Q: The target is an ArsR/SmtB family transcription factor from Haladaptatus, with this sequence: MVQSESRRLDAVFSALSDRKRRRIIDHLSKETDGTATVSELAALSDDPTHSQVHLRHVHLPRLNETKLVEYDARSETVRYRGNQSLEKVISCCLDSDPAL

The starting binder is an antibody Fv: VH: QVQLQQSAAELARPGASVKMSCKASGYTFTDYEMHWVKQRPGQGLEWIGYIVPQSGYTEYNQNFKDKTTLTADKSSSTAYMQLNSLTSEDSAVYYCARVDILRQEYYWGQGTLVTVSA VL: DIVLTQSPASLAVSLGQRATISCRASESVTEGRVSFLNWFQQTPGQPPKLLIYGASNLASGVPARFSGSGSGTDFSLNIHPMEEDDTAMYFCQQSYGGSYTFGGGTKLEIK

The predicted pose of the binder on its target:
Amino acid sequence: MVQSESRRLDAVFSALSDRKRRRIIDHLSKETDGTATVSELAALSDDPTHSQVHLRHVHLPRLNETKLVEYDARSETVRYRGNQSLEKVISCCLDSDPAL
Amino acid sequence: QVQLQQSAAELARPGASVKMSCKASGYTFTDYEMHWVKQRPGQGLEWIGYIVPQSGYTEYNQNFKDKTTLTADKSSSTAYMQLNSLTSEDSAVYYCARVDILRQEYYWGQGTLVTVSA
Amino acid sequence: DIVLTQSPASLAVSLGQRATISCRASESVTEGRVSFLNWFQQTPGQPPKLLIYGASNLASGVPARFSGSGSGTDFSLNIHPMEEDDTAMYFCQQSYGGSYTFGGGTKLEIK
């Protein structure tokens, strides 16, 4: 159990080490149904050039591997799943980021 | 089985246009990006761009954005690439490839040879 | 665009020996612990085939004699032991930038 949670933390910290991914998670966690389209999430970027490309090819794969989000290709939406045991860590991470 | 069947070889004159197809089977067409890649004889690979068949979103290599148009027909599970204003530099094999972004998997078509000659 | 420089351009290796191909990126293709660097094999008259994804992960159906390593800007593909069927062109490819790019290729032959 302890080792499993340590690996889970490592994966989450790795994914949240990037400000753009933190912005995505913050946005999703504040949505009523926890969802947003790829287009909406790409619009959060400070750099609109290649923002959808980076979202699709870099950020979504990184977030998906943590199981914090799910991607639905049919509707092109991302849903926040979170992690019940890690919610405090995630919240603290997001609350500490001045850019959010 | 995932299969990408590309259209037959094209012989075209300079200045013309060609439109080639890539018909997908064995998977849900709208779940994956379709990428296009150019390879001139004896040379390396050049990425052209991709289309997201679900929404029609496209992204192009800057060198190809005035040369190519990518489209997709969801009802026939077919992606298309049109090449315009052909020159001898456009003579190449053109591949389509299905890319699973989340699993990092690639499946390639057999290629379409385009030959541009006067 | 991120430029990928492969070396050598051509390599001849005896059966059973080790072949090593390198790929250098003009800027990092690694984000955190994940490298957006793939290796493809292409035999004449065939489409490319994915060998390695994420710098070091073997693609489905690829023999264990293929391996990849590296991070940041420096990457390697290793083939050991070299077999006759490994005669082909090899390309690295990055998927981090706004445009995917390929290395110039390495022709690998049996010595």

Where do they meet?

A: Mainly along the target's helical stretch from Gln52 to Asn64, with Arg21 and the segment from Tyr71 to Glu76 also involved. Binder residues carry H: or L: for the heavy or light chain, while target residues have no prefix. Numbering runs sequentially along each chain and follows no antibody scheme. Every structure and outcome here is computed, not measured.

Q: With the starting design as the reference, what does the swap H:Glu33Met do?

A: H:Glu33, in CDR-H1, lies against His57 and hydrogen-bonds to it. Predicted affinity decreases sharply. The model finds no reliable placement for the mutant, probably because methionine cannot replace the carboxylate as a polar partner for histidine.

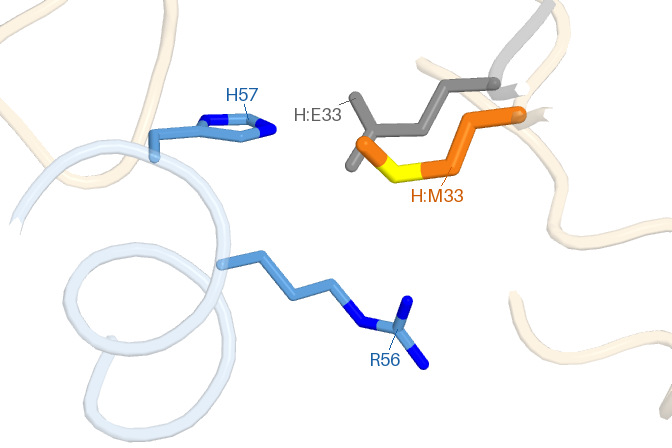
H:Glu33Met is laid onto the reference pose, with the old side chain gray, the new one orange, and target Arg56 and His57 blue. Only one of the repeated predictions is pictured each time, with dashes for its possible hydrogen bonds; the text goes by what most predictions agree on, which may be fewer bonds.

Q: What about L:Tyr96Phe, in CDR-L3?

A: The tyrosine rests on Val58, and its backbone hydrogen-bonds to His54. Predicted affinity is about the same, so the reference stays. Phenylalanine keeps the Val58 contact without the backbone bond, suggesting that the hydroxyl is dispensable.

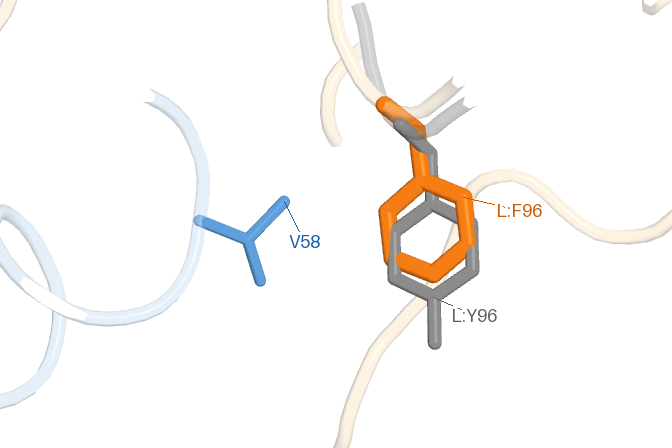
L:Tyr96Phe is shown beside target Val58.

Q: How does H:Tyr50Arg fare?

A: This CDR-H2 tyrosine leans against His57. The mutant is far less likely to bind, by the model, and has no dependable pose. A positive charge may be poorly tolerated so near the target's Arg56.

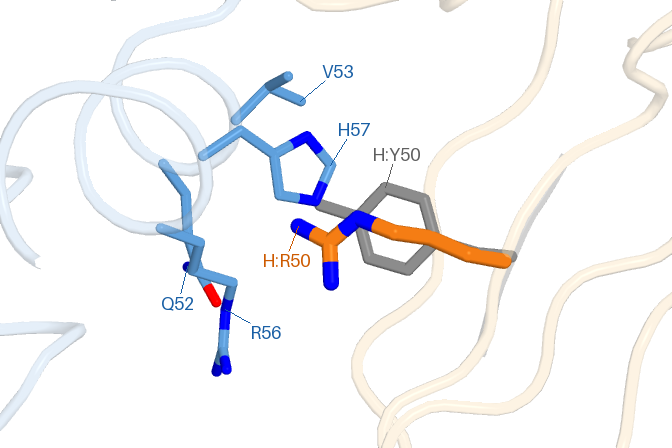
H:Tyr50Arg is overlaid on the reference pose near target Gln52, Val53, Arg56 and His57.

Q: And L:Gly97Asp?

A: L:Gly97, in CDR-L3, only grazes Val53 and His54. Predicted affinity decreases greatly, and the docking becomes uncertain. There may be no room for a side chain, or the loop may need a backbone shape that glycine adopts most easily.

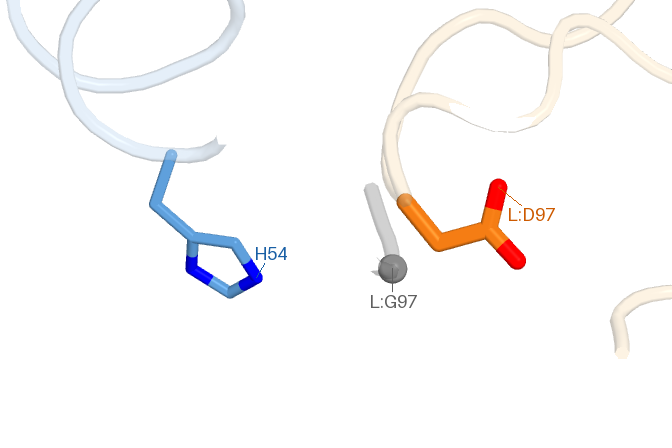
L:Gly97Asp appears with target His54.

Q: What happens with L:Arg33Lys, in CDR-L1?

A: The arginine has just a glancing contact with Asp10 and Ser14. By the model, the mutant is about as likely to bind, and the swap is not kept. Lysine makes no consistent target contact, so that peripheral touch seems to contribute little.

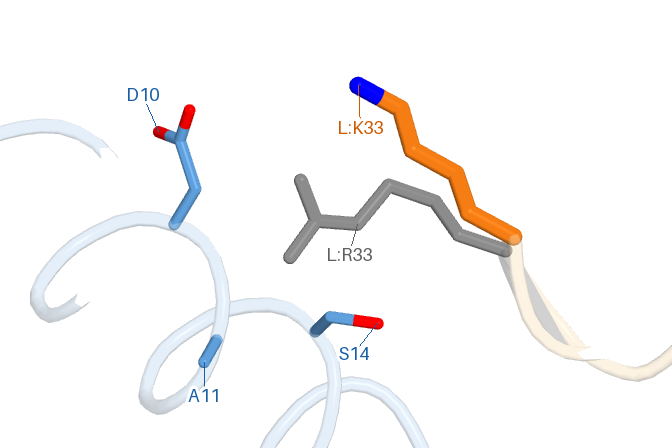
L:Arg33Lys is drawn with target Asp10, Ala11 and Ser14.

Q: What does L:Gly97Arg do?

A: It replaces the same glycine that skims Val53 and His54. Predicted affinity decreases steeply, with no trustworthy pose. Since both charges do badly here, the likelier cause is added bulk or the loss of glycine's backbone freedom.

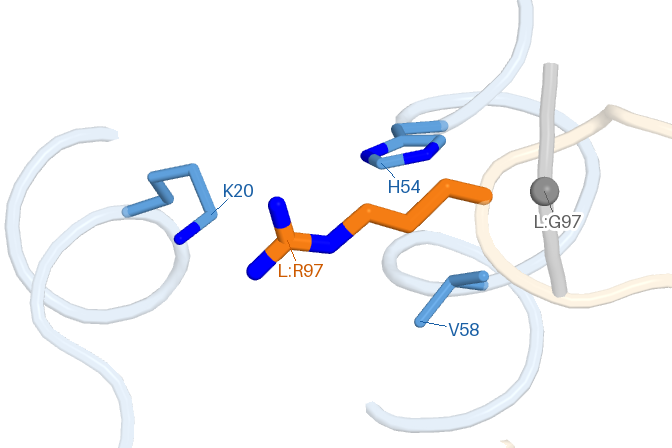
L:Gly97Arg is laid onto the reference pose with target Lys20, His54 and Val58.

Q: How about L:Phe36Ile?

A: This CDR-L1 ring sits against Val58 and Arg62. The model makes the mutant much less likely to bind and cannot place it with confidence. Isoleucine is hydrophobic too, but its shorter, branched shape probably cannot span the valine and arginine as a flat ring does.

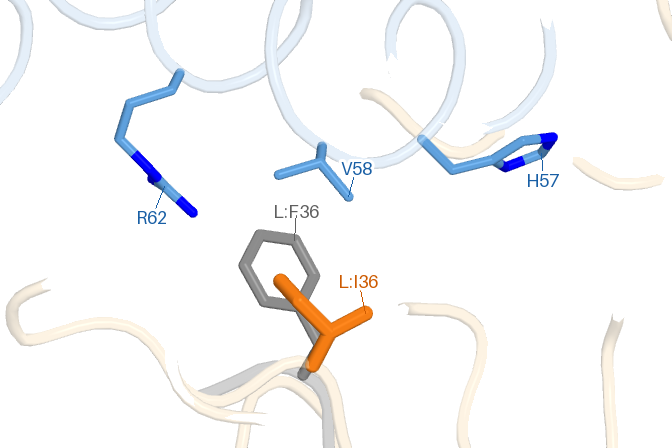
L:Phe36Ile is shown among target His57, Val58 and Arg62.

Q: And L:Val34Pro, in the same loop?

A: The valine contacts Arg62. Predicted affinity decreases, and the mutant's position on the target is unclear. Proline restricts the backbone and removes an amide hydrogen, which could distort the loop where it meets Arg62.

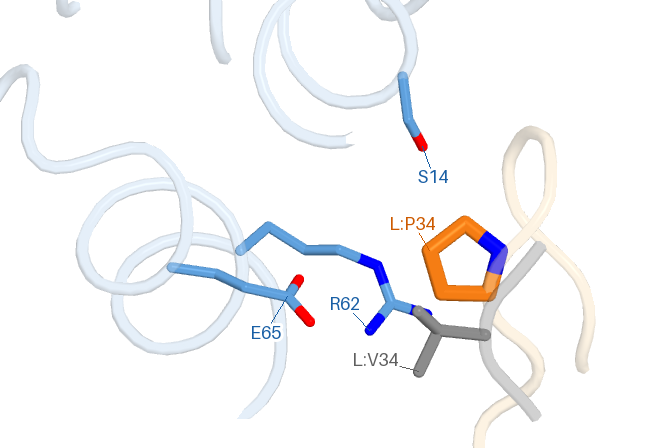
L:Val34Pro appears near target Ser14, Arg62 and Glu65.

Q: What comes of H:Val52Asn?

A: H:Val52, in CDR-H2, lightly brushes Arg56 and Glu76. There is a large decrease in predicted affinity, and no settled pose. Such faint contacts do not explain it, though the valine might help support its own loop.

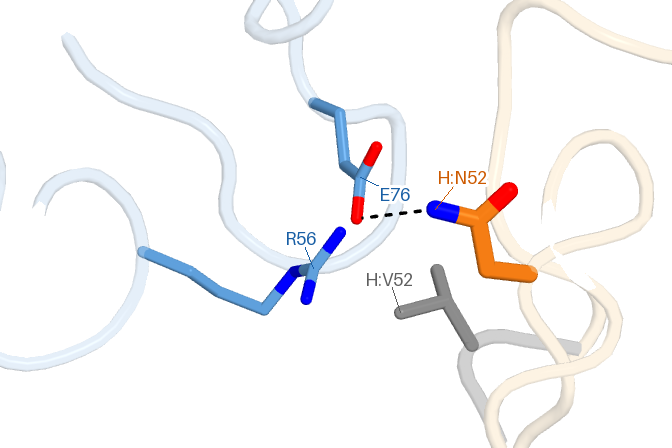
H:Val52Asn is drawn beside target Arg56 and Glu76.

Q: What about L:Tyr96His?

A: This is the tyrosine on Val58 whose backbone bonds to His54. Binding is far less likely, by the model, and no clear arrangement emerges. Given that phenylalanine is tolerated, histidine is probably too small or too polar to cover the valine's nonpolar surface.

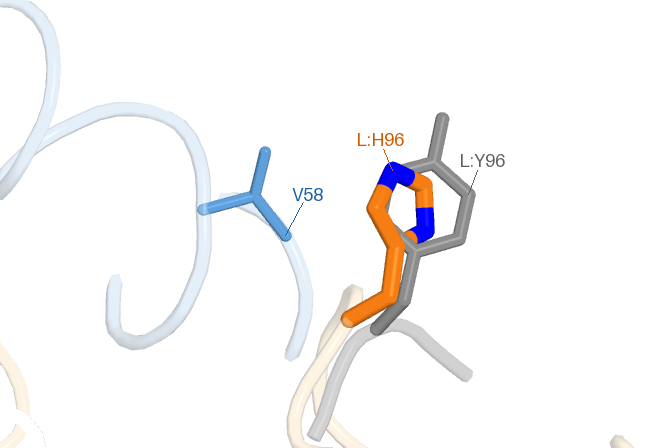
L:Tyr96His is superimposed on the reference pose beside target Val58.

Q: How does H:Ser55Tyr turn out?

A: The serine, in CDR-H2, hydrogen-bonds to Glu76. Predicted affinity decreases sharply, leaving the pose in doubt. Tyrosine also has a hydroxyl, but carries it much farther out, on a ring that may crowd the target.

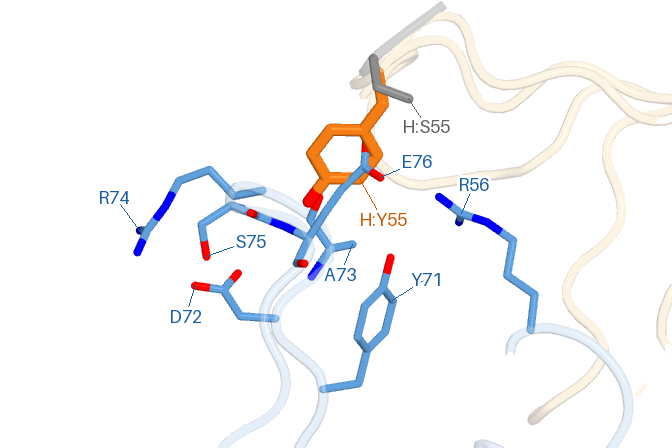
H:Ser55Tyr is laid onto the reference pose with target Arg56 and Tyr71 through Glu76.

Q: What does H:Leu102Phe do?

A: This CDR-H3 leucine nestles against Pro61, Asn64 and Tyr71. Predicted affinity increases greatly, and the mutant becomes the reference. Phenylalanine keeps those contacts and also reaches Leu60. Its broader ring probably fills this largely nonpolar patch between helix and strand more completely.

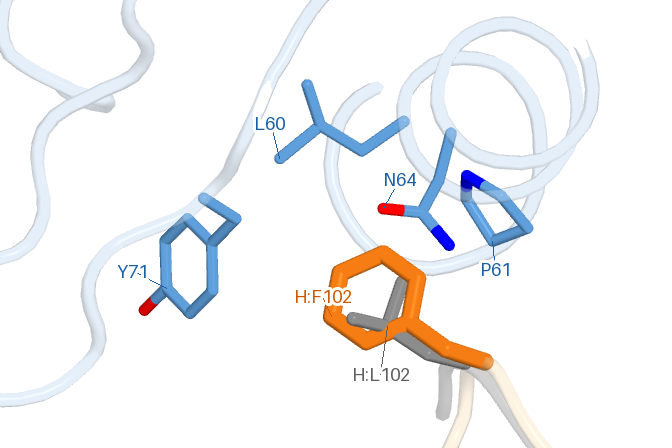
H:Leu102Phe is shown with target Leu60, Pro61, Asn64 and Tyr71.

Q: How does H:Glu33Met behave on this reference?

A: Here the glutamate forms a salt bridge with Arg56, besides touching and hydrogen-bonding to His57. The mutant is again far less likely to bind, by the model, and lacks a reliable pose. The gain from H:Phe102 apparently cannot offset the loss of these polar interactions.

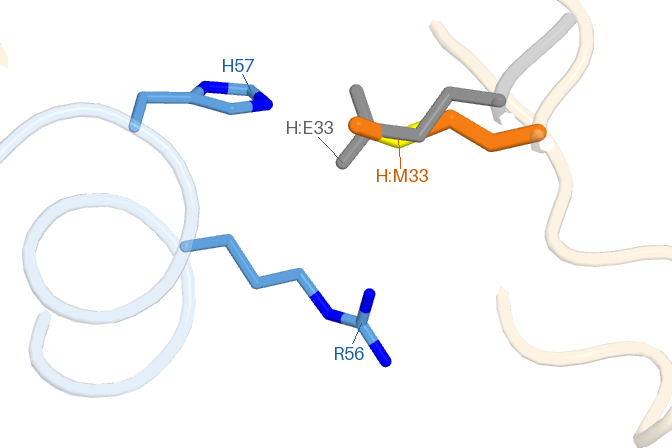
H:Glu33Met is overlaid on the reference pose by target Arg56 and His57.

Q: And H:Glu33Ser?

A: It removes the same links to Arg56 and His57. Predicted affinity decreases steeply, and the placement is unresolved. Serine can hydrogen-bond but is short, methionine is long but nonpolar, and neither is charged. The position appears to need reach and negative charge together.

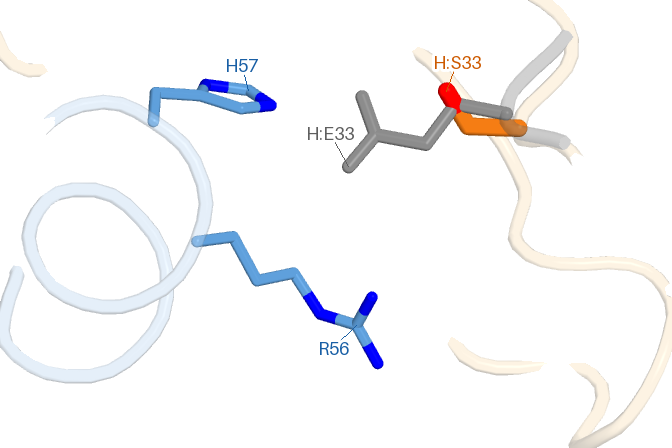
H:Glu33Ser is set onto the reference pose with target Arg56 and His57.

Q: What happens with H:Phe102Pro?

A: The ring covers Leu60, Pro61, Asn64 and Tyr71. By the model, binding becomes much less likely, with no convincing pose. Proline presumably fills less of the patch than either leucine or phenylalanine, and may also bend CDR-H3.

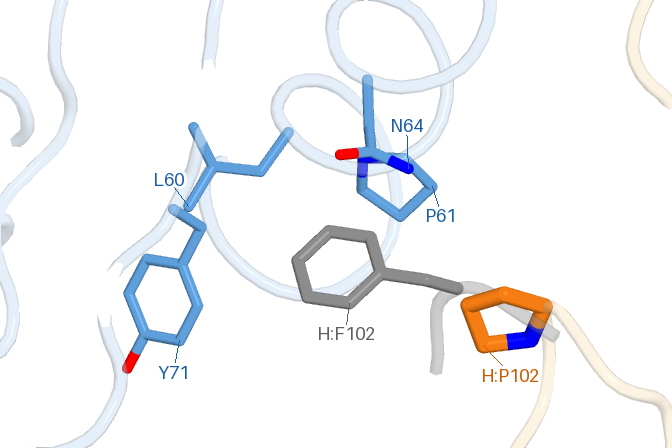
H:Phe102Pro is laid onto the reference pose among target Leu60, Pro61, Asn64 and Tyr71.

Q: What about L:Tyr100Leu, in CDR-L3?

A: The tyrosine lies against His57, though the hydrogen bond between them in the starting design is absent from this reference. Predicted affinity increases, and this mutant, which retains H:Phe102, is the new reference.

Leucine itself hardly meets His57. Elsewhere, H:Gln54 gains contact with Glu76, H:Tyr57 hydrogen-bonds to the backbone of Gln52, and H:Glu59 hydrogen-bonds to Ser51, while L:Glu31 loses its backbone bond to Arg62. The smaller side chain may let the Fv shift so that CDR-H2 fits more closely.

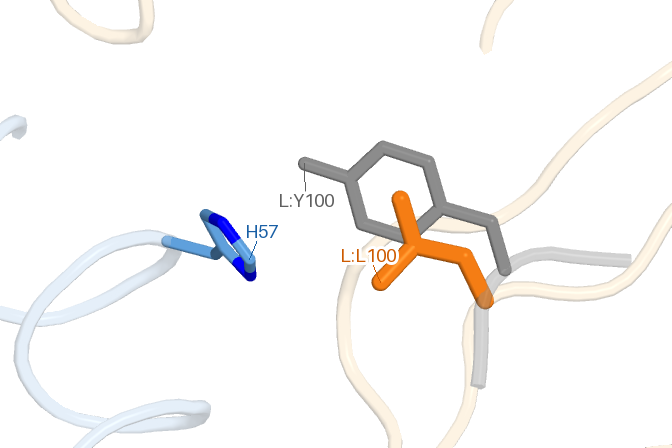
L:Tyr100Leu appears beside target His57.

Q: How does H:Tyr50Leu fare?

A: The tyrosine now touches both Arg56 and His57. Predicted affinity is essentially unchanged, so the reference keeps tyrosine. Leucine only brushes His57, while L:Leu100 settles against it. H:Glu33 loses its packing with His57, and the hydrogen bonds from H:Tyr57 to Gln52 and H:Glu59 to Ser51 disappear. The contacts do not fully explain the tie, but set beside the arginine mutant, it suggests that an uncharged, hydrophobic side chain matters more than a ring.

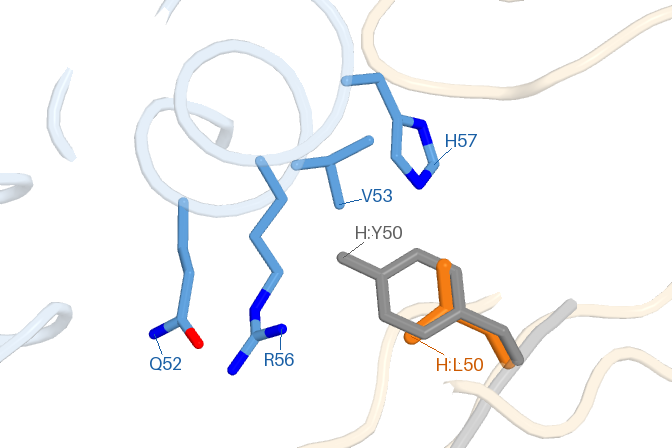
H:Tyr50Leu is drawn with target Gln52, Val53, Arg56 and His57.

Q: And H:Glu59Leu?

A: This CDR-H2 glutamate hydrogen-bonds to Ser51 and rests against Val53. Predicted affinity decreases greatly, and the model cannot settle on a pose. Leucine's side chain cannot accept that bond, and losing a negative charge may also weaken attraction to this arginine-rich site.

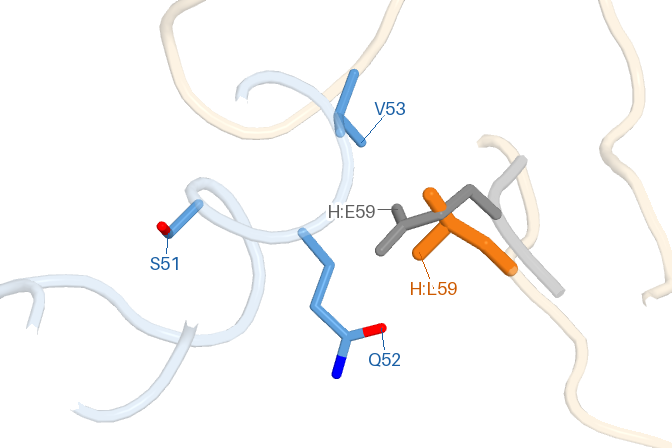
H:Glu59Leu is shown near target Ser51, Gln52 and Val53.

Q: Which design is best overall?

A: The one carrying H:Leu102Phe and L:Tyr100Leu. It is far more likely to bind than the start, by the model, and its interface is confidently predicted. Its sequence is: VH: QVQLQQSAAELARPGASVKMSCKASGYTFTDYEMHWVKQRPGQGLEWIGYIVPQSGYTEYNQNFKDKTTLTADKSSSTAYMQLNSLTSEDSAVYYCARVDIFRQEYYWGQGTLVTVSA VL: DIVLTQSPASLAVSLGQRATISCRASESVTEGRVSFLNWFQQTPGQPPKLLIYGASNLASGVPARFSGSGSGTDFSLNIHPMEEDDTAMYFCQQSYGGSLTFGGGTKLEIK

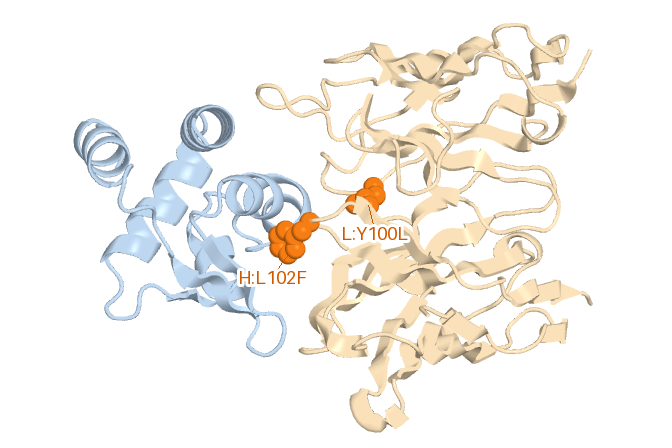
The whole final complex shows the target in pale blue and the binder in pale orange, with H:Phe102 and L:Leu100 as orange spheres.

Q: What does this target want from a binder?

A: The predictions favor hydrophobic rings along the helical stretch: phenylalanine at H:102 for the patch of Leu60, Pro61, Asn64 and Tyr71, phenylalanine at L:36 across Val58 and Arg62, and tyrosine or phenylalanine at L:96 on Val58. Beside His57, larger is not always better. Leucine is preferred to tyrosine at L:100 and, with that swap present, is tolerated at H:50.

They also favor well-placed polar partners: H:Glu33 for Arg56 and His57, H:Glu59 for Ser51, and the small H:Ser55 for Glu76. L:Glu31 forms modelled salt bridges with Arg21 and Arg62 despite lying near the like-charged Asp18, but no mutant tests its worth.

The predictions argue against removing the acids at H:33 or H:59, or placing arginine at H:50, asparagine at H:52, tyrosine at H:55, isoleucine at L:36 or histidine at L:96. They likewise disfavor proline at L:34 or H:102, and a side chain of either charge in place of L:Gly97.